A binder for this carrier domain-containing protein faces a mixed surface, where hydrophobic side chains lie among polar and acidic groups on helices and loops. Burying nonpolar surface is favorable, but polar groups that lose their water need new partners. All structures and binding effects described here are computed predictions, not experimental measurements.

Target sequence: MSSTQPPITALGDAPEQSALENELAVLLVESLNLEIAPSEIAPTAPLYGEGLGLDSIDILEVALEVSRKYGFQLRSDDERNQQIFQSLRSLAAHVAQNRGDS

Starting nanobody: EVQLLESGGGEVQPGGSLRLSCAASGFDIEYYDMSWYRQAPGKQREWVSTILLLGLTKYAESVKGRFTISRDNAKNTLYLQMSSLRAEDTAVYYCAAGRSQRRGGGGPDYWGQGTLVTVKP

Co-folded model of the target and the binder:
């Protein structure tokens, strides 16, 4: 049985995963009006804390835009949020696993 | 009336564990960045950990891997699980709440009274 969804593995080199990572990088830059190019966001760099330094409002805005764009809800009380929002790669993997048709 | 009430402090041996609690009233912690700070005798108050909206957590380097911040929104309570305690962790620990803010920003809006943690030498 083969999957029709992009791989969610930690490899991060699958074409579908890389495309989704790039798509999310654009979403971050545009949604948050960041002063960097999407390509400057390393896929494994932390989104909050020491990496990009996103704060609560930034992350909430990303969560809302991702939910709207990919047709599923990122819940504020999800115990997995720490892993989900750790990096672009983590976020992309979660999106690939949970997105609906949009 | 906003209140933050810490509890769970006490004396512990090096390598021991404690769990601090902070009961909040007058607001819902779910909509705030909730933090722990500490102040050792003769030192400035220092940031320990913050739990952001969506449950994202940040830690001071000195406590990373040893302390875990968490919250229970239904009980309106913030927690700090402290493990592998060291003498340098001896301090009064404060619960604090701040409105979320854009990158950069001010300190917390509300503070608790503090609870003393003593790690014996």
């Amino acid at each position: 049985m083969s999957s029709t969804q992009p791989p969610i593995t930690a490899l991060g080199d699958a074409p579908e995963q890389s495309a989704l990572e790039n798509e999310l990088a654009v979403l971050l830059v545009e949604s948050l009006n960041l002063e960097i190019a999407p390509s400057e966001i390393a896929p494994t760099a932390p989104l909050y804390g020491e990496g990009l330094g996103l704060d609560s409002i930034d992350i909430l805005e990303v969560a809302l835009e991702v939910s709207r764009k990919y047709g599923f809800q990122l819940r504020s009380d999800d115990e997995r949020n720490q892993q989900i929002f750790q990096s672009l790669r983590s976020l992309a993997a979660h999106v690939a696993q949970n997105r609906g048709d949009s | 009336e906003v209140q933050l009430l810490e509890s769970g402090g006490g004396e512990v041996q090096p390598g021991g564990s404690l769990r601090l609690s902070c009961a909040a009233s007058g607001f819902d912690i779910e909509y705030y960045d909730m933090s722990w700070y500490r102040q050792a005798p003769g030192k400035q108050r220092e940031w320990v950990s913050t739990i952001l909206l969506l449950g994202l957590t940040k830690y001071a380097e000195s406590v990373k891997g040893r302390f875990t911040i968490s919250r229970d929104n239904a009980k309106n309570t913030l927690y700090l699980q402290m493990s592998s305690l060291r003498a340098e962790d001896t301090a009064v620990y404060y619960c604090a709440a701040g409105r979320s803010q854009r990158r950069g920003g001010g300190g917390p809006d509300y503070w608790g009274q503090g609870t003393l943690v003593t790690v014996k030498p």

Numbering is sequential along each chain rather than by an antibody scheme. Substitutions are always in the binder, and each mutant is made from and compared with the running best, initially the starting nanobody.

## Mutant 1

What does L52->P/L54->I do in CDR2?

It scores below the start, which remains the running best. Neither design has a reliable docking position, so contacts cannot explain the difference.

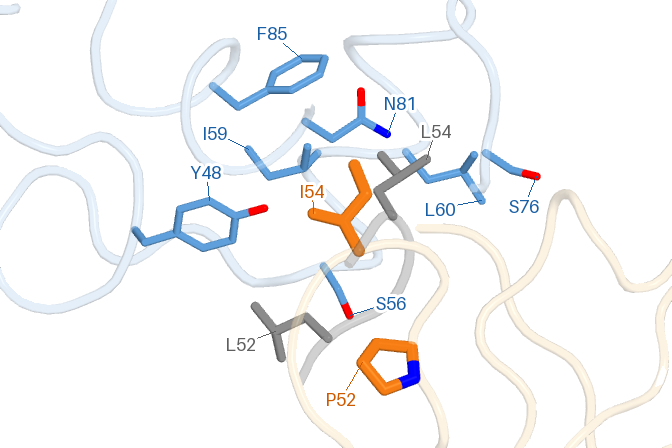
L52->P/L54->I near target Y48, I59 and F85, with old side chains gray, new ones orange and target residues blue. These views use one predicted model apiece and draw its polar contacts as dashes; the text goes by what most predictions agree on, which may be fewer bonds.

## Mutant 2

How does G55->L/S100->P, spanning CDR2 and CDR3, fare?

Predicted binding is greatly improved, and this becomes the running best. The nanobody now docks in a defined way, with its L55 against target E79 and its P100 against target I57. Both substitutions add nonpolar surface and restrict the backbone, which may steady the loops, but neither can be credited alone.

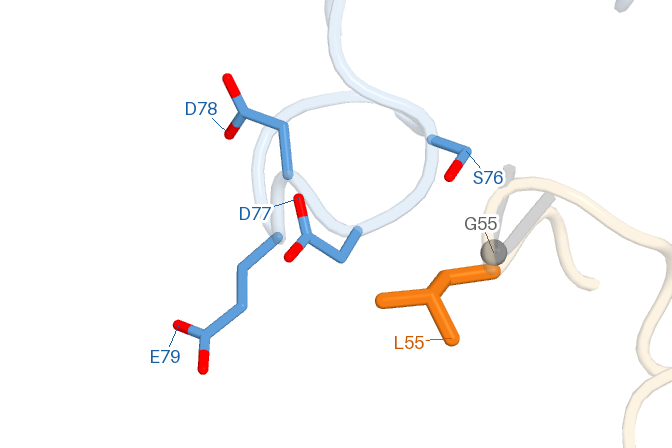
G55->L beside target S76, D77, D78 and E79.

## Mutant 3

What happens when two CDR2 leucines turn polar in L52->N/L53->S?

The pair is predicted to be harmful. Binder N52 keeps leucine's contact with target Y48. However, binder L53 lay against target S56 and made a backbone hydrogen bond to it, whereas serine only grazes target L60 and S76. The binder also loses packing on target F85 and I57, which new contacts, including a salt bridge from its K64 to target E50, apparently cannot offset.

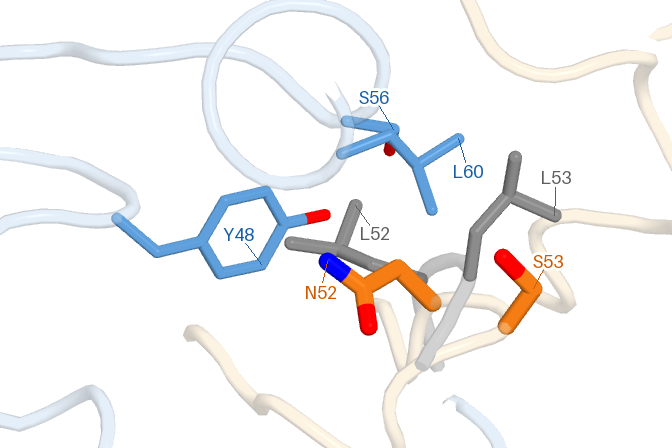
L52->N/L53->S with target Y48, S56 and L60.

## Mutant 4

Does K58->R make a difference?

Predicted binding is essentially unchanged, and the running best keeps lysine. Lysine touches target Y48 and G49, while arginine touches only Y48. Either long, positive side chain seems acceptable here.

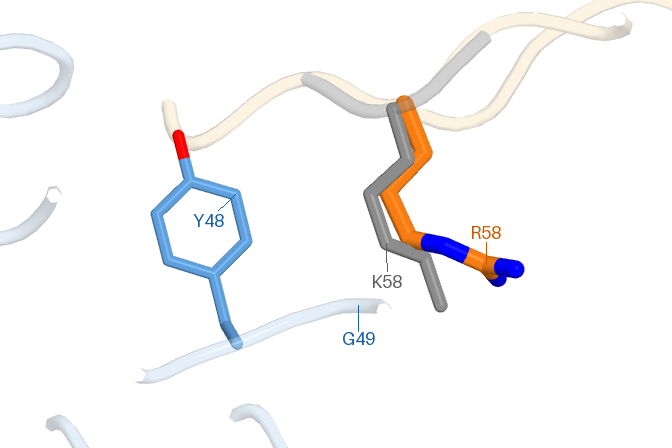
K58->R beside target Y48 and G49.

## Mutant 5

What is the effect of L54->T?

This mutant is expected to be a much weaker binder. The leucine nestles among target I59, L60, S76, N81 and F85, with a backbone hydrogen bond to N81. With threonine, docking becomes uncertain, perhaps because a shorter, more polar side chain fills this largely hydrophobic pocket poorly.

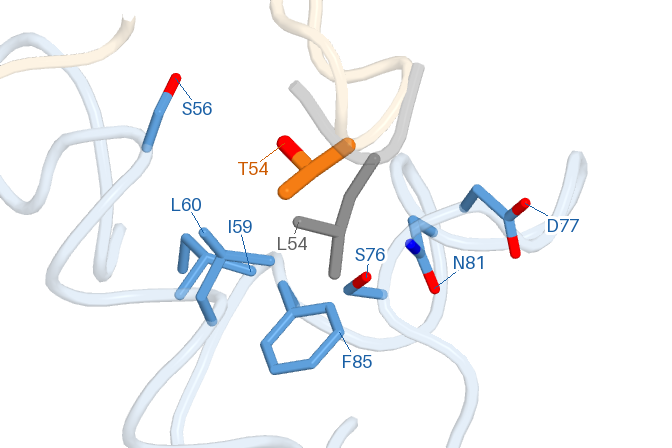
L54->T among target I59, L60, N81 and F85.

## Mutant 6

How does an aromatic ring fare in L52->Y?

It scores far below the running best. The leucine rests on target Y48, but the tyrosine mutant cannot be placed reliably. The ring may be too bulky for this spot.

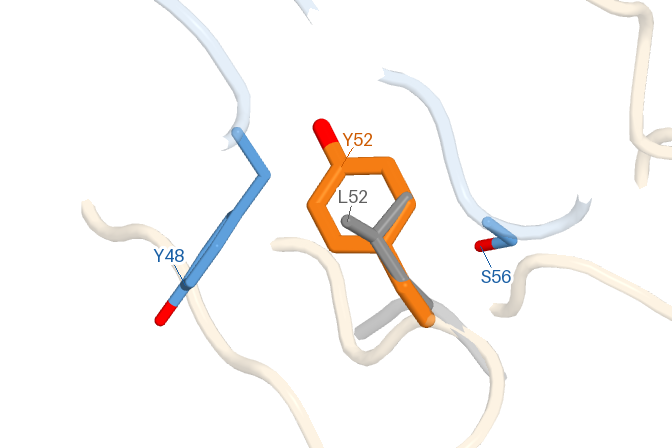
L52->Y near target Y48 and S56.

## Mutant 7

What about the neighboring substitution, L53->Y?

Predicted binding is sharply reduced. Tyrosine lies against target L60 and S76, giving up leucine's packing and backbone hydrogen bond with target S56. Binder P100 gains contact with that serine, but binder L54 loses target L60, suggesting that the ring intrudes on its neighbor's pocket.

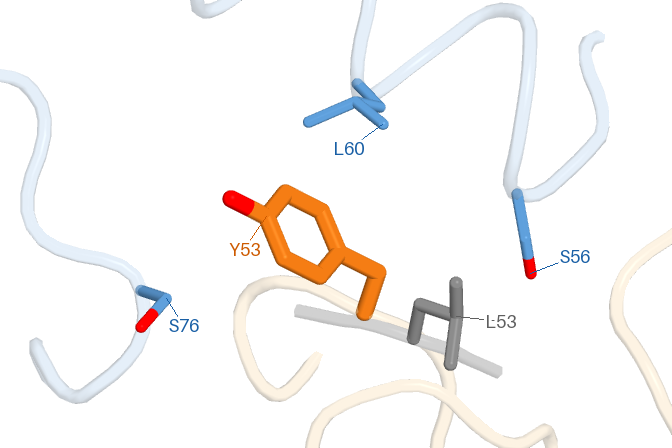
L53->Y with target S56, L60 and S76.

## Mutant 8

Further along CDR2, what does L56->Y do?

It is expected to reduce affinity greatly. The leucine covers target Y48, I59, N81 and F85, and no dependable complex emerges with tyrosine. This mostly nonpolar patch may not accommodate a longer side chain tipped with a hydroxyl.

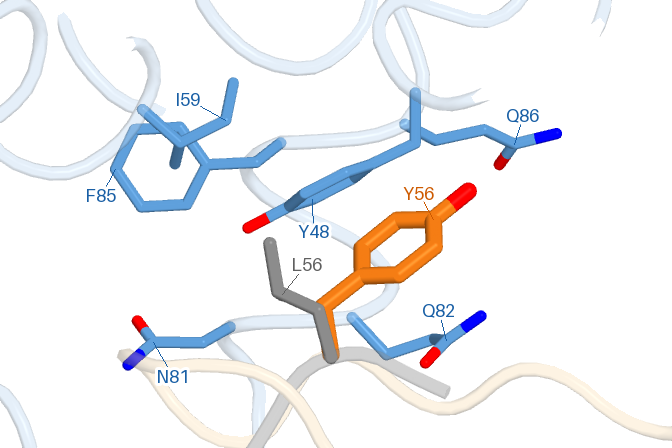
L56->Y facing target Y48, I59 and F85.

## Mutant 9

How does D33->P/L56->I, spanning CDR1 and CDR2, compare?

It scores far below the running best. Binder D33 had a hydrogen bond to target S56, and binder L56 covered the patch around target F85; now the docking is unresolved. Proline cannot reproduce aspartate's side-chain bonding, and isoleucine branches closer to the backbone than leucine, so either could be responsible.

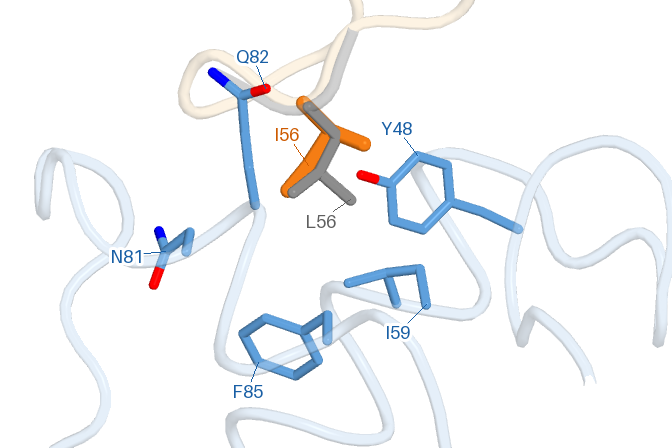
L56->I laid onto the earlier design's pose, near target Y48, I59 and F85.

## Mutant 10

What follows from L56->N/R102->G?

A much weaker binder is expected, with no clear placement on the target. Asparagine brings a polar amide to leucine's hydrophobic patch. In CDR3, glycine removes an arginine that touched target I57, made a backbone hydrogen bond to target D55 and formed salt bridges with target D58 and E61. This mutant cannot separate the two effects.

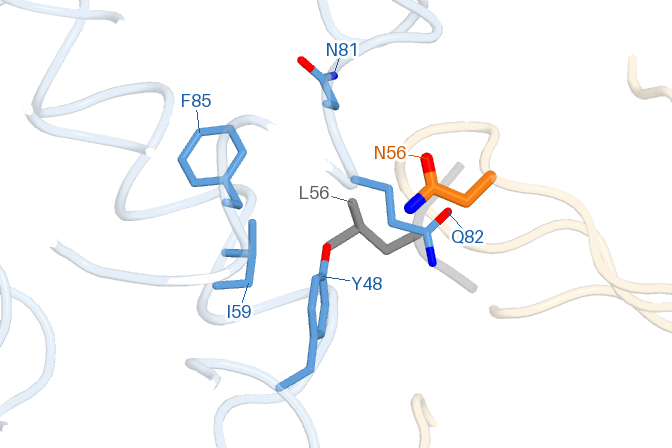
L56->N beside target Y48, I59 and F85.

## Mutant 11

Where does L55->D/L56->I stand?

Predicted binding is greatly reduced, and the docking is uncertain. Binder L55 lay against target E79, so aspartate may be repelled by that acidic loop. Isoleucine may also fit the patch around target F85 poorly, though it is never tested alone.

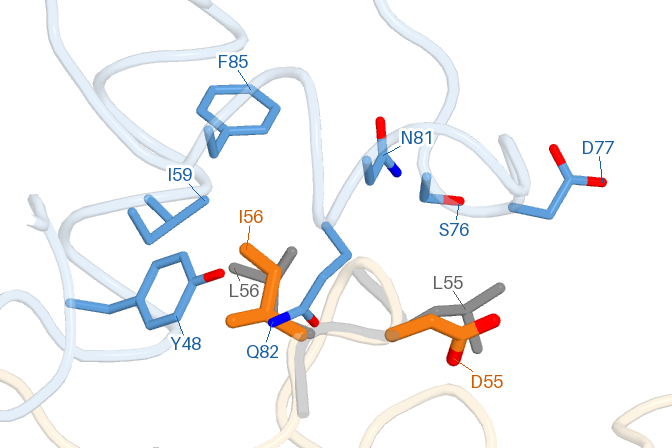
L55->D/L56->I near target Y48, D77 and F85.

## Mutant 12

What does a positive charge do in L54->K?

It is predicted to be very harmful, leaving no trustworthy pose. Taking leucine's place among target I59, L60 and F85 would probably strip water from lysine's charge without adequate compensation.

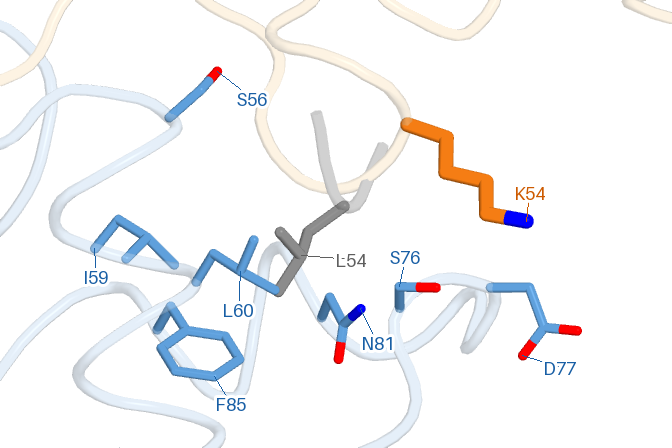
L54->K laid onto the earlier design's pose, among target I59, L60 and F85.

## Mutant 13

How do the smaller side chains of L54->A/K58->S perform?

The mutant scores far below the running best and lacks a convincing placement. Alanine probably leaves leucine's pocket underfilled, while serine may not reach target Y48 and G49 as lysine did. Their individual shares are unknown.

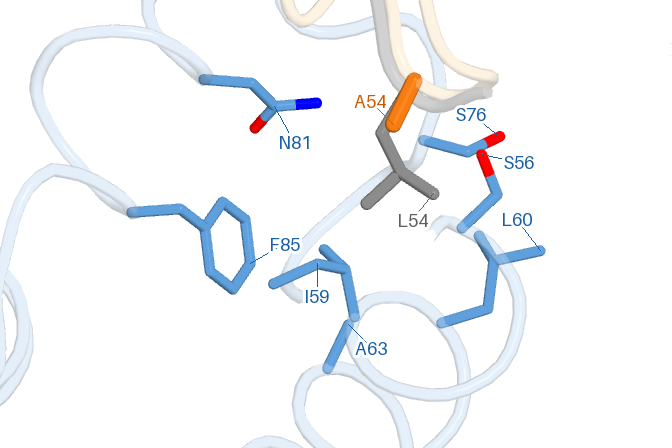
L54->A with target I59, L60, A63 and F85.

## Mutant 14

What does R102->A do in CDR3?

It is expected to enhance affinity and gives the new running best. Alanine keeps the contact with target I57 but loses the salt bridges to target D58 and E61. Binder positions 102 and 103 both lose backbone hydrogen bonds to target D55, which now lies near the like-charged binder D33, and binder L52 leaves target Y48.

In exchange, binder Q101 forms a backbone-to-backbone hydrogen bond with target S56, and binder L55 gains a backbone hydrogen bond to target Q82. The smaller residue may let the loops settle in a way that outweighs the losses.

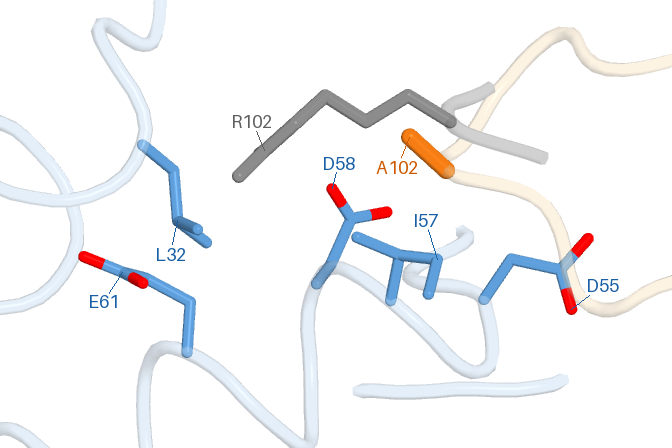
R102->A near target D55, I57, D58 and E61.

## Mutant 15

What comes of removing a CDR1 charge with D33->S?

Predicted binding is strongly reduced, and the pose becomes unreliable. Although the aspartate sits near the negative target D55, it also hydrogen-bonds to target S56. That bond may matter more than the repulsion, and serine may be too short to keep it.

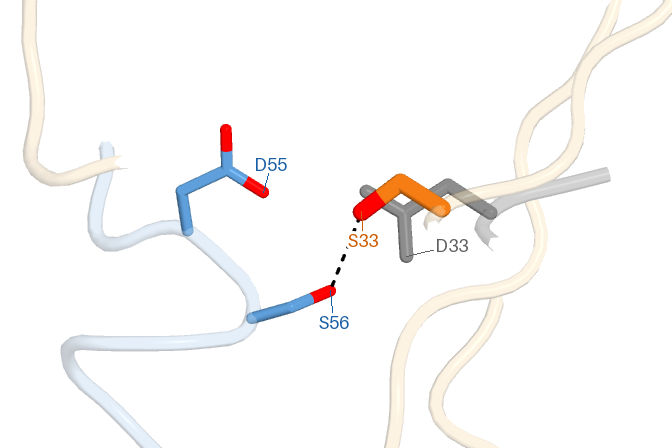
D33->S beside target D55 and S56.

## Mutant 16

How does L56->W fare?

It is predicted to be highly harmful. Leucine fits against target Y48, I59, N81, Q82 and F85, whereas tryptophan yields no well-defined complex. As with tyrosine here, the likely difficulty is size and shape.

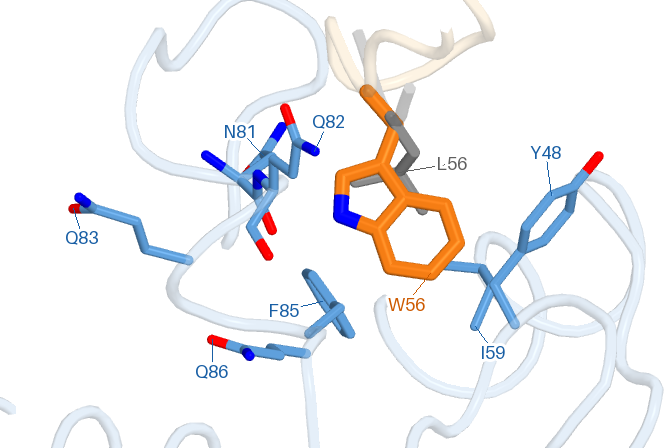
L56->W facing target Y48, I59, Q82 and F85.

## Mutant 17

What is the effect of L54->F?

Predicted binding is improved, making this the running best. Phenylalanine retains leucine's contacts with target L60, S76, N81 and F85, including the backbone hydrogen bond to N81, and also reaches target I59, A63 and R75. A larger nonpolar group seems to fill the pocket more fully, consistent with the poor results for threonine and lysine. Elsewhere, binder E61 no longer sits near the like-charged target E50.

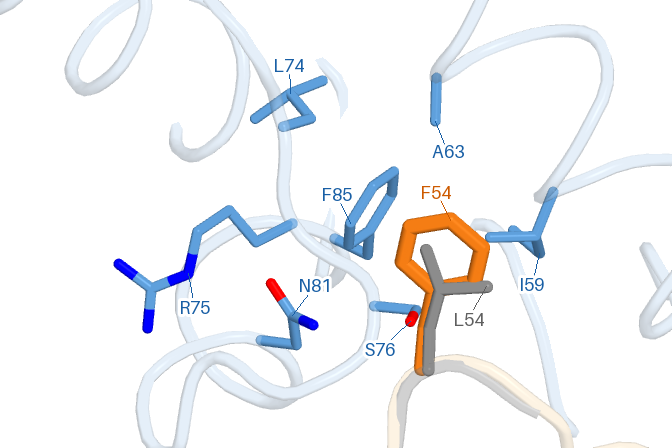
L54->F among target I59, A63, R75 and F85.

## Mutant 18

What does a negative charge do in L52->D?

The mutant scores far below the running best and has no reliable docking position. By now the leucine only brushes target D55 and S56, so lost packing explains little. Aspartate may instead be repelled by target D55 or disturb the shape of CDR2.

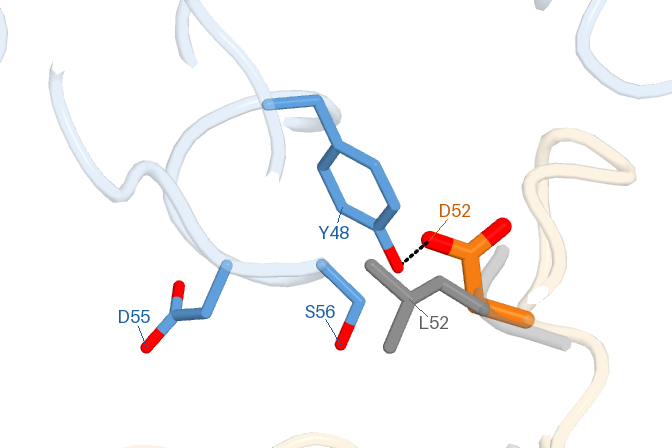
L52->D near target Y48, D55 and S56.

## What the target wants

The overall best is mutant 17, which carries L54->F/G55->L/S100->P/R102->A. It scores far above the start and has a confidently modelled interface.

Final sequence: EVQLLESGGGEVQPGGSLRLSCAASGFDIEYYDMSWYRQAPGKQREWVSTILLFLLTKYAESVKGRFTISRDNAKNTLYLQMSSLRAEDTAVYYCAAGRPQARGGGGPDYWGQGTLVTVKP

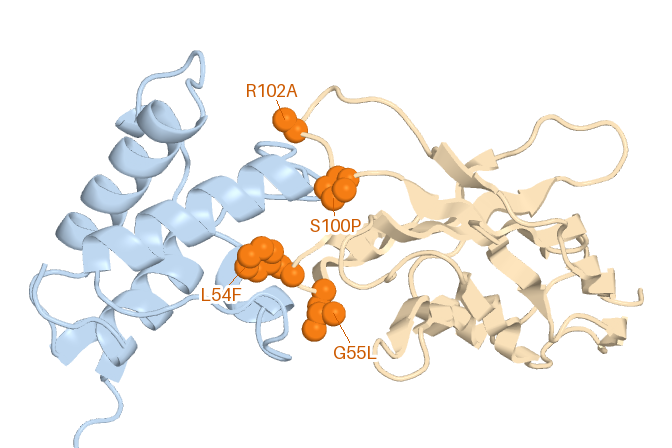
The final complex, with the target pale blue, the binder pale orange and side chains that differ from the start as orange spheres.

The predictions favor a hydrophobic CDR2 at the heart of the interface. Binder position 54 does best with phenylalanine in the pocket lined by target I59, L60, A63 and F85, while position 56 prefers leucine against target Y48 and F85. Leucines also suit binder positions 52, 53 and 55, the last now resting on target D77, and position 58 accepts lysine or arginine.

Around this core, the predictions favor hydrogen bonds to target S56 from binder D33, L53 and Q101, with the compact binder P100 and A102 against target I57. Binder R103 supplies a salt bridge to target D58, though its contribution is untested, and alanine is preferred to arginine at 102.

They argue against tyrosine at binder positions 52 and 53, large aromatics at 56, small, polar or charged residues at 54, and losing the aspartate at 33. Added negative charge near the target's acidic groups is also disfavored, at binder position 52 and possibly at 55.